The target is a transcriptional regulator of the PadR-like family from Actinomycetes, and the binder is a nanobody (VHH).

Target sequence: MTTPPRLTKATLAVIDVLTAANEADPMWGLRICEEADLGPGTVYPILERLAEIGWLTSYWEAEQPSGRPRRRYYQLTGAGRMEAAAAKAARESRRRRWRPRGTAAPGFEAP

Starting nanobody: QVQLQESGGGLVQPGGSLRLSCAASGRDFELVGASWFRQAPGKEREFVATANLVLGSAFYADSVQGRFTVSRDNAKNTVYLQMNSLKPEDTAVYYCAILVMEDEDEFFLYWGQGTQVTVSS

Co-folded model of the target and the binder:
Amino acid sequence: MTTPPRLTKATLAVIDVLTAANEADPMWGLRICEEADLGPGTVYPILERLAEIGWLTSYWEAEQPSGRPRRRYYQLTGAGRMEAAAAKAARESRRRRWRPRGTAAPGFEAP
Amino acid sequence: QVQLQESGGGLVQPGGSLRLSCAASGRDFELVGASWFRQAPGKEREFVATANLVLGSAFYADSVQGRFTVSRDNAKNTVYLQMNSLKPEDTAVYYCAILVMEDEDEFFLYWGQGTQVTVSS
Repeated sequence: MTTPPRLTKATLAVIDVLTAANEADPMWGLRICEEADLGPGTVYPILERLAEIGWLTSYWEAEQPSGRPRRRYYQLTGAGRMEAAAAKAARESRRRRWRPRGTAAPGFEAP
Repeated sequence: QVQLQESGGGLVQPGGSLRLSCAASGRDFELVGASWFRQAPGKEREFVATANLVLGSAFYADSVQGRFTVSRDNAKNTVYLQMNSLKPEDTAVYYCAILVMEDEDEFFLYWGQGTQVTVSS
């Protein structure tokens, strides 16, 4: 694995969209593009890289009677969810240290 | 700008234990998350364990649940994978992946070069 080390803003936006997904409300490529406000030329390479690092898995929609093309659904793995939550918590912790004087600093909370 | 140093692998008999270390060094970073993956010869890389180092939780693959534990030493920016009750099917190259946050809230994922673990009689 010789991937570049940085998680770009676009990558984080895609991860945020995927964090909201679940089996009852799955995500596919074009829906991710819409919700992240990013083009397919940006999103699909991100999905490939997330899969390569083990944060993402995909599966095909069940075959449709109408003949409509099957969608490829994506979801975060347990590792991906854990790391996404860690990144969010780290940013929230940093912002608390910047809060104005007179605001009590809250402790860290479990997700 | 972060450098990773992996250690702790080797040859061990079934039932034995090893502790893998993944040490991060550099300036102006916070450890946010850590993961281990492994790859056996002729197989695809598989997930082993991950930890949320900010909130203090961990998630493990079913095949290692109860036998492997992630921990950290904050003073040394080092994360450990304690591997107990090792089995021949645990034989693989183990890779750590460390998620860090640097100045200006930028996130980077660094990968180690891999550490061989061999479980054999």

The site is mostly helical. It includes an alanine-rich stretch of the target from G78 to R97, a patch from E52 to W55, and a loop near the N-terminus. All structures and outcomes here are computed, so each change in binding is a prediction and not a measurement.

Numbering is sequential along each chain and follows no antibody scheme. Substitutions are always in the nanobody, and each round is made on, and compared with, the working design, meaning the best so far.

Q: Round 1 makes L55→E in CDR2 and M101→L in CDR3. L55 rests on the target's A89, and M101 on its A90 and R94. How does the pair fare?

A: It ranks higher and becomes the working design. Both new residues keep the same partners, so the contacts do not explain the gain. An extra acid may suit this arginine-rich helix, but neither substitution can be credited alone.

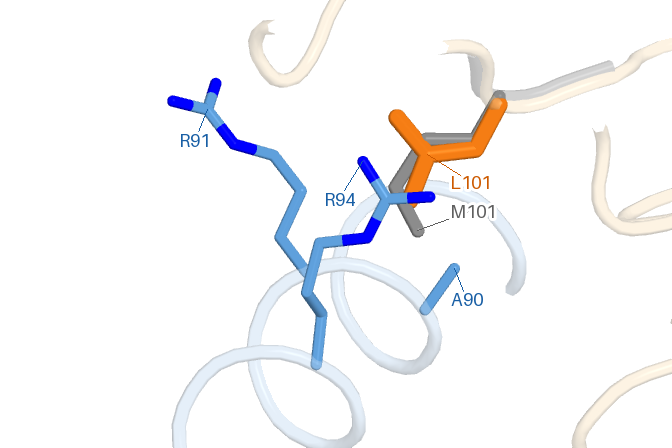
M101→L beside the target's A90, R91 and R94, with the old side chain gray, the new one orange and target residues blue. Here and below, any dashes link polar atoms that lie close in one sampled model; the discussion ignores those that don't recur across predictions.

Q: Round 2 tries F107→L and Y110→D, both in CDR3. F107 lies against the target's L7, A87, A90 and R91, with a backbone hydrogen bond to L7, while Y110 touches the target's P4. What happens?

A: The result is a large predicted loss. L107 keeps the backbone bond and reaches the target's L12 but leaves A90, and D110 has no lasting contact. Leucine may fill this hollow less well than a ring does, though removing the tyrosine could also matter.

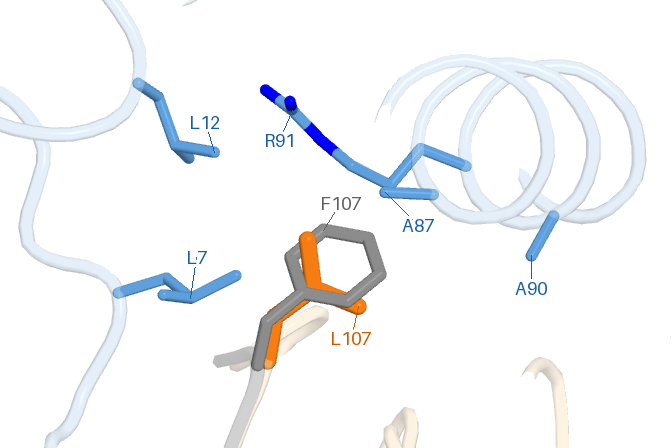
F107→L among the target's L7, L12, A87, A90 and R91.

Q: Round 3 pairs T50→V in CDR2 with F107→Q. T50 touches the target's A79 and M82 and hydrogen-bonds to its E83, and F107 sits in the hollow just described. Where does this rank?

A: Far lower, and the complex cannot be modelled reliably. A polar amide plausibly suits the largely nonpolar hollow poorly, but this round cannot separate that from the loss of the threonine hydroxyl.

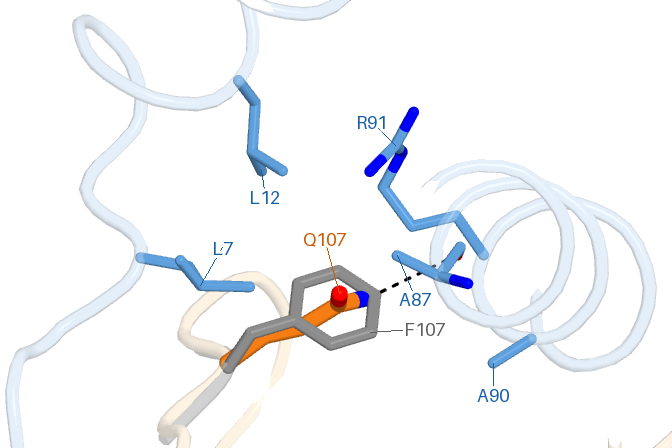
F107→Q with the target's L7, L12, A87, A90 and R91.

Q: Round 4 changes CDR2 with N52→M and F59→K. N52 contacts the target's M82 and A86, and F59 covers its G78. What is the effect?

A: The variant underperforms badly in silico, with no trustworthy placement on the target. Methionine may be too long for its space, or lysine's charge may be unwelcome over the glycine.

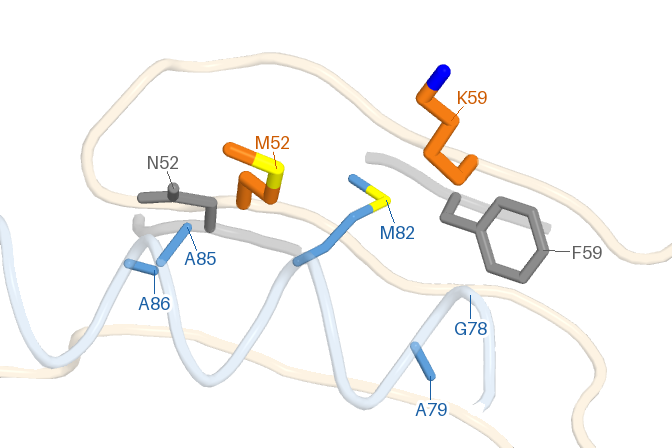
N52→M and F59→K near the target's G78, A79, M82, A85 and A86.

Q: Round 5 combines T50→V with F108→Y in CDR3. T50 still meets the target's A79, M82 and E83, and F108 lies along its R6. How do they do together?

A: They outperform the working design in silico and are carried forward. V50 touches the same residues without the hydrogen bond, and the nanobody's S35 also loses its bond to E83. Y108 adds contact with the target's P4. Valine is about the size of threonine and may suit the nonpolar neighbors better, although the tyrosine could supply the gain. Since valine is tolerated here, F107→Q is the likelier cause of the loss in round 3.

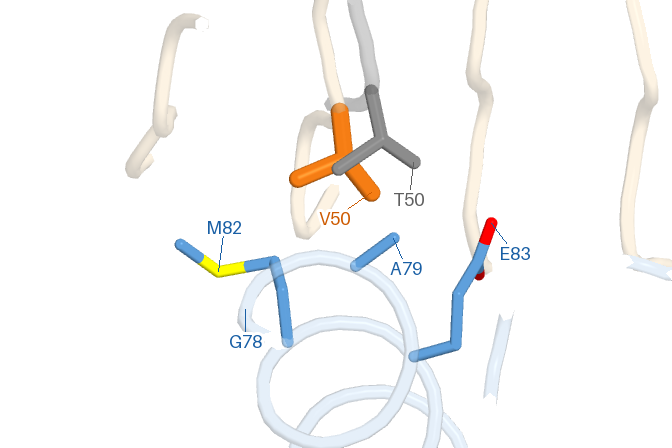
T50→V facing the target's G78, A79, M82 and E83.

Q: Round 6 brings V54→Y in CDR2 and E106→D in CDR3. V54 sits on the target's A89 and A90, and E106 against its R6. What follows?

A: The design is inferior by the score. Y54 extends to the target's S93 and D106 forms a salt bridge with R6, so the contacts do not account for the loss. Added contacts need not mean a better fit.

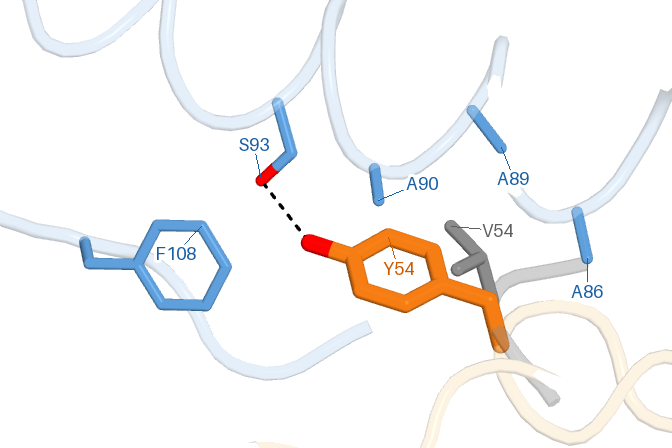
V54→Y near the target's A86, A89, A90 and S93.

Q: Round 7 tests F59→M with L99→F in CDR3. F59 covers the target's G78, and L99 touches its W55 and E83. How does the ranking respond?

A: The variant ranks lower. M59 adds the target's M82 and F99 adds its L7 and A87, but the nanobody's F107 loses its packing against L7 and A90. The new ring may be crowding F107.

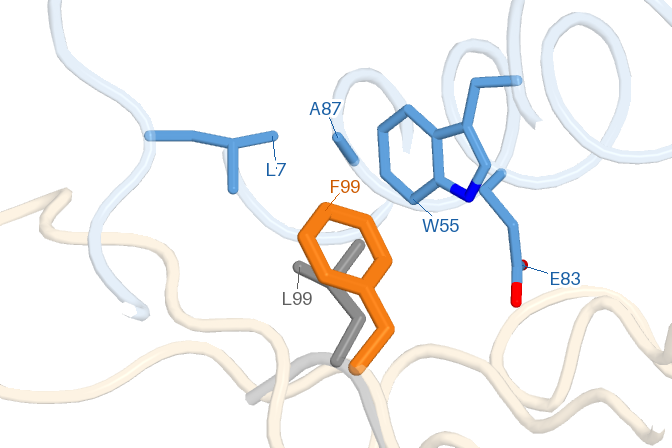
L99→F among the target's L7, W55, E83 and A87.

Q: Round 8 makes V50→L and, in CDR3, E102→Y. V50 lies against the target's A79, M82 and E83, and E102 has a backbone hydrogen bond with its R94. What is predicted?

A: A large loss, with the binding arrangement left uncertain. Leucine may overfill the space at position 50, and the tyrosine removes a negative charge near the target's arginines. Either could be responsible.

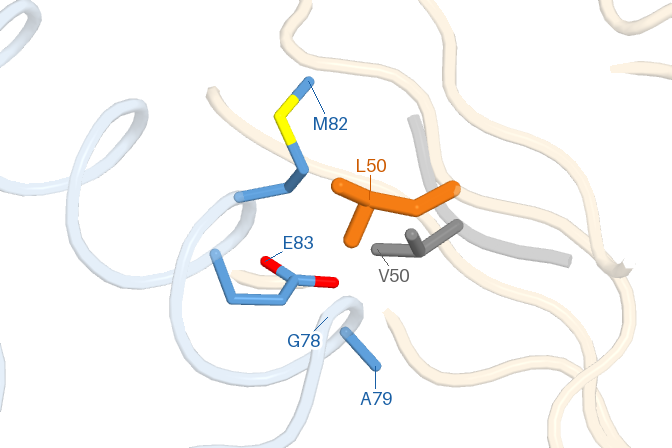
V50→L beside the target's G78, A79, M82 and E83.

Q: Round 9 tries L99→I and D103→N in CDR3. L99 meets the target's W55 and E83, while D103 only grazes its R94. What comes of it?

A: The design ranks far lower. Both new residues keep those contacts, but the nanobody's E102 and D105 lose their bonds to R94, and its L109 leaves W55. Isoleucine's branch near the backbone, or the missing charge, may shift the whole loop.

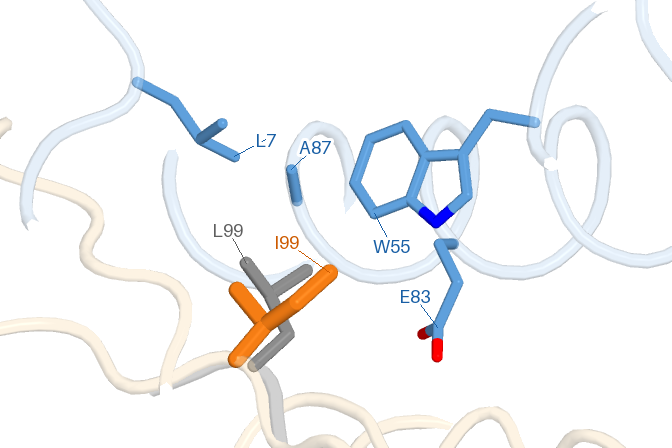
L99→I with the target's L7, W55, E83 and A87.

Q: Round 10 introduces F59→Y and L101→I. F59 rests on the target's G78, and L101 on its A90 and R94. How does this compare?

A: It is about level, and the working design stays. Y59 still covers G78, while I101 keeps R94 but loses A90. Both positions seem to accept a close relative, unless opposing effects cancel.

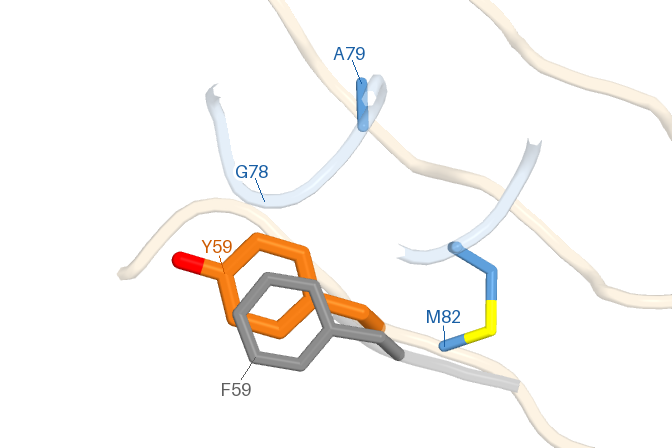
F59→Y near the target's G78, A79 and M82.

Q: Round 11 alters CDR2 with V54→M and A58→I. V54 touches the target's A89 and A90, and A58 just brushes its M82. What is the result?

A: The ranking hardly moves, and neither is kept. M54 adds the target's A86 and I58 stays marginal, while contact with M82 passes from the nanobody's N52 to its F59. Position 54 apparently has room for a flexible nonpolar chain but gains little from it.

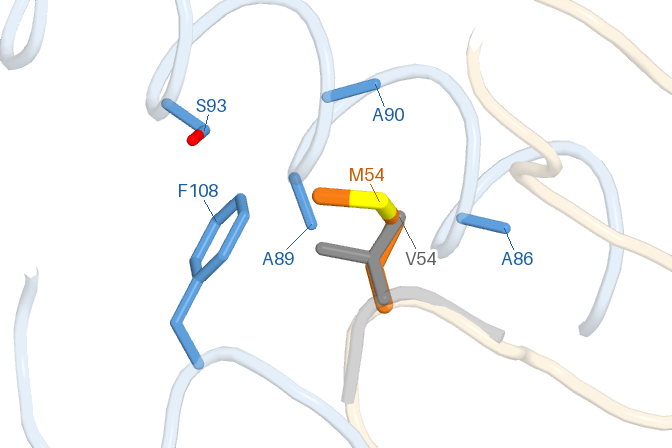
V54→M beside the target's A86, A89, A90 and S93.

Q: Round 12 makes G56→D and A58→T, also in CDR2. G56 has no stable partner on the target, and A58 is at the fringe of its M82. How do these fare?

A: The variant is roughly equal by the score and is not adopted. Neither residue gains a contact, which fits positions at the edge of the interface.

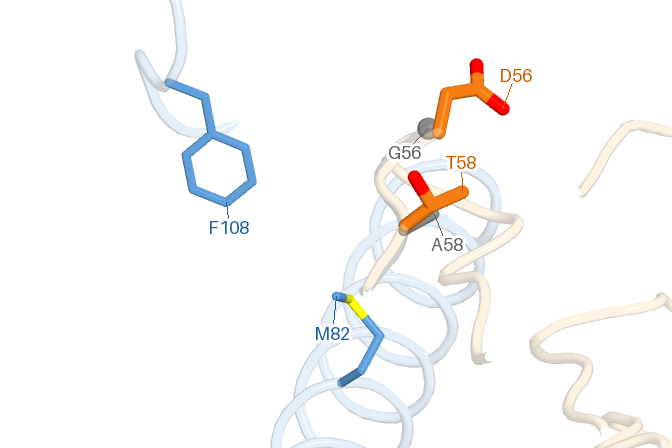
A58→T and G56→D with the target's M82 and F108.

Q: Round 13 turns to CDR1 with E30→Q and A34→P. E30 forms salt bridges with the target's R94 and R97, and A34 lies just within reach of its E83. What happens?

A: The design is far inferior by the score, and no dependable complex emerges. Glutamine cannot form salt bridges, and proline removes a backbone NH and may distort the strand. The blame cannot be divided.

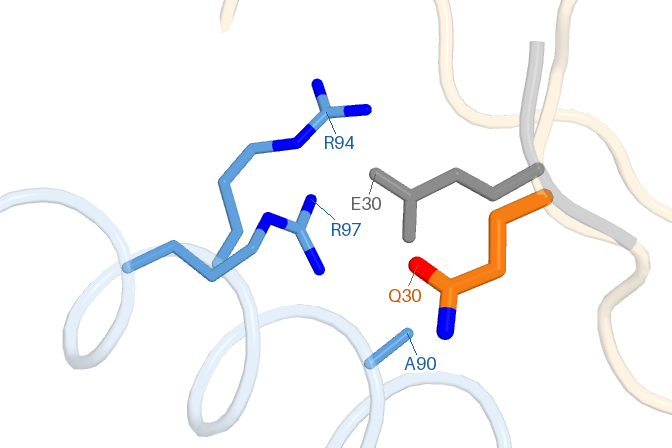
E30→Q near the target's A90, R94 and R97, with the variant laid onto the earlier design's pose.

Q: Round 14 joins N52→D with L99→I. N52 contacts the target's M82 and A86, and L99 its W55 and E83. Where does it land?

A: It ranks far lower, and its position on the target is unresolved. Aspartate would put a charge against nonpolar residues. Isoleucine at 99 now appears in two large losses, which makes it suspect, though it is not tested alone.

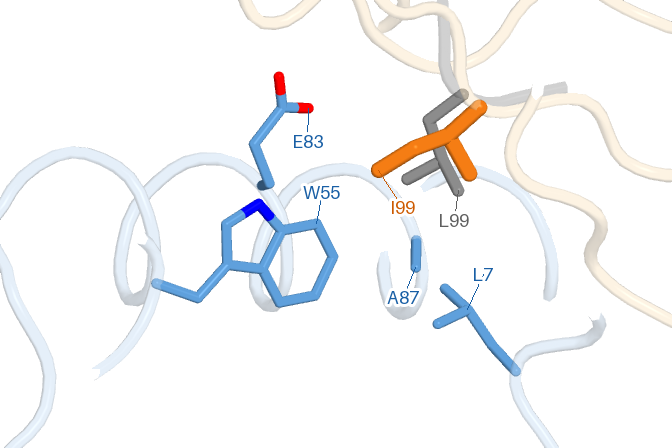
L99→I shown against the target's L7, W55, E83 and A87.

Q: Round 15 tries F59→L and, in CDR3, E104→D. F59 covers the target's G78, and E104 makes slight contact with its R94. What is the outcome?

A: A predicted gain, and this becomes the working design. L59 still covers G78, and D104 has no regular target contact. The nanobody's D105 gains a backbone hydrogen bond with the target's R91, while its F107 leaves A90. The shorter acid may let CDR3 settle differently, or leucine may fit better over the glycine.

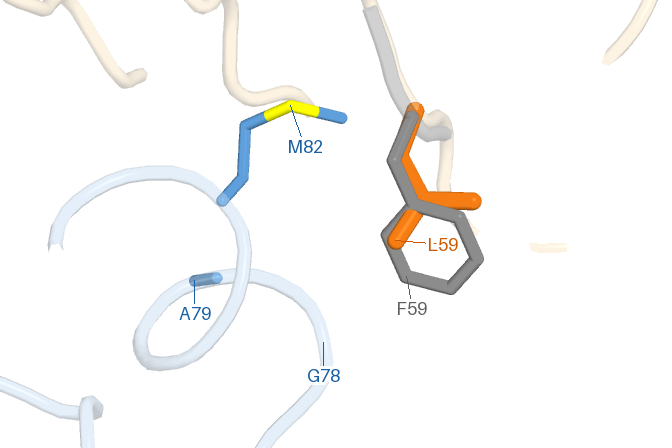
F59→L beside the target's G78, A79 and M82.

Q: Round 16 makes L101→D and Y110→F. L101 rests on the target's A90 and R94, with a backbone hydrogen bond to R94, and Y110 touches its P5. How does the design respond?

A: It underperforms by a wide margin in silico. D101 forms a salt bridge with R94, but the nanobody's E30 loses its bridges to R94 and R97, its V32 leaves the target's A86, and F110 loses hold of P5. The new acid may compete with E30 while giving up useful nonpolar contact. The missing tyrosine hydroxyl may contribute too.

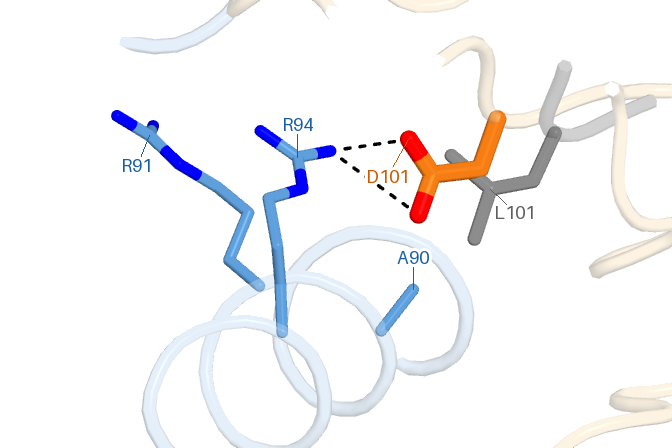
L101→D with the target's A90, R91 and R94.

Q: Round 17 combines V50→M and L59→Y. V50 meets the target's A79, M82 and E83, and L59 its G78. What is predicted?

A: A large loss. Both keep their partners, but the nanobody's L99 moves from the target's W55 to its L7. Tyrosine at 59 was tolerated in round 10, so the likelier cause is methionine, which like leucine may be too bulky for position 50.

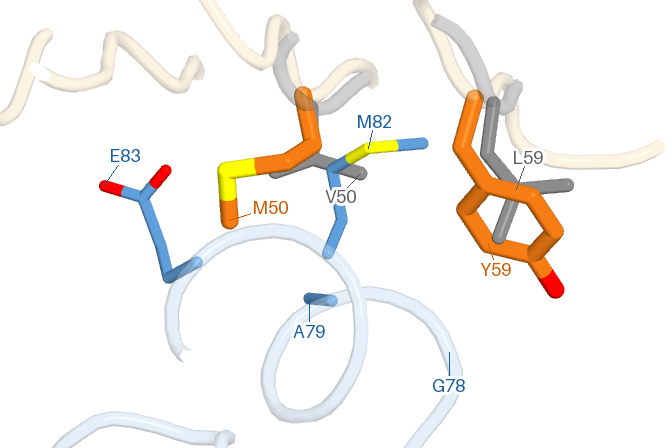
V50→M and L59→Y near the target's G78, A79, M82 and E83.

The best design overall comes from round 15 and carries T50→V, L55→E, F59→L, M101→L, E104→D and F108→Y. It ranks far higher than the start, and its interface is predicted with confidence.

Final nanobody: QVQLQESGGGLVQPGGSLRLSCAASGRDFELVGASWFRQAPGKEREFVAVANLVEGSALYADSVQGRFTVSRDNAKNTVYLQMNSLKPEDTAVYYCAILVLEDDDEFYLYWGQGTQVTVSS

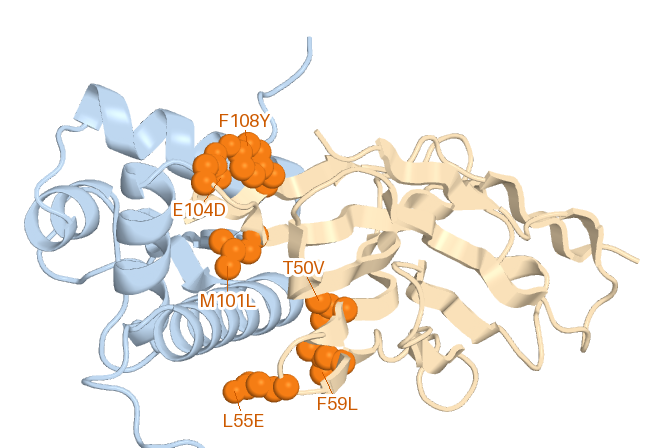
The whole final complex, with the target pale blue, the nanobody pale orange and the side chains that differ from the start as orange spheres.

For this target, the predictions favor closely fitted nonpolar side chains bordered by acids, though paired substitutions make each preference an inference. In CDR3, they favor phenylalanine at 107 against the target's L7, A87 and R91, leucine at 99 against W55, and a nonpolar residue at 101 by A90 and R94. Tyrosines at 108 and 110 line the target's N-terminal loop, which is also held by backbone bonds from 107 and 109. In CDR2, they favor a compact valine at 50, asparagine at 52 and leucine over the target's G78 at 59, while 56 and 58 appear permissive. The nanobody's E30 and D105 supply the negative charge that meets the target's R94, with E30 also reaching R97.

The predictions weigh against longer side chains at 50, methionine or aspartate at 52, isoleucine or phenylalanine at 99, an acid at 101, replacing the ring at 107 or the tyrosine at 110, and removing acids near R94.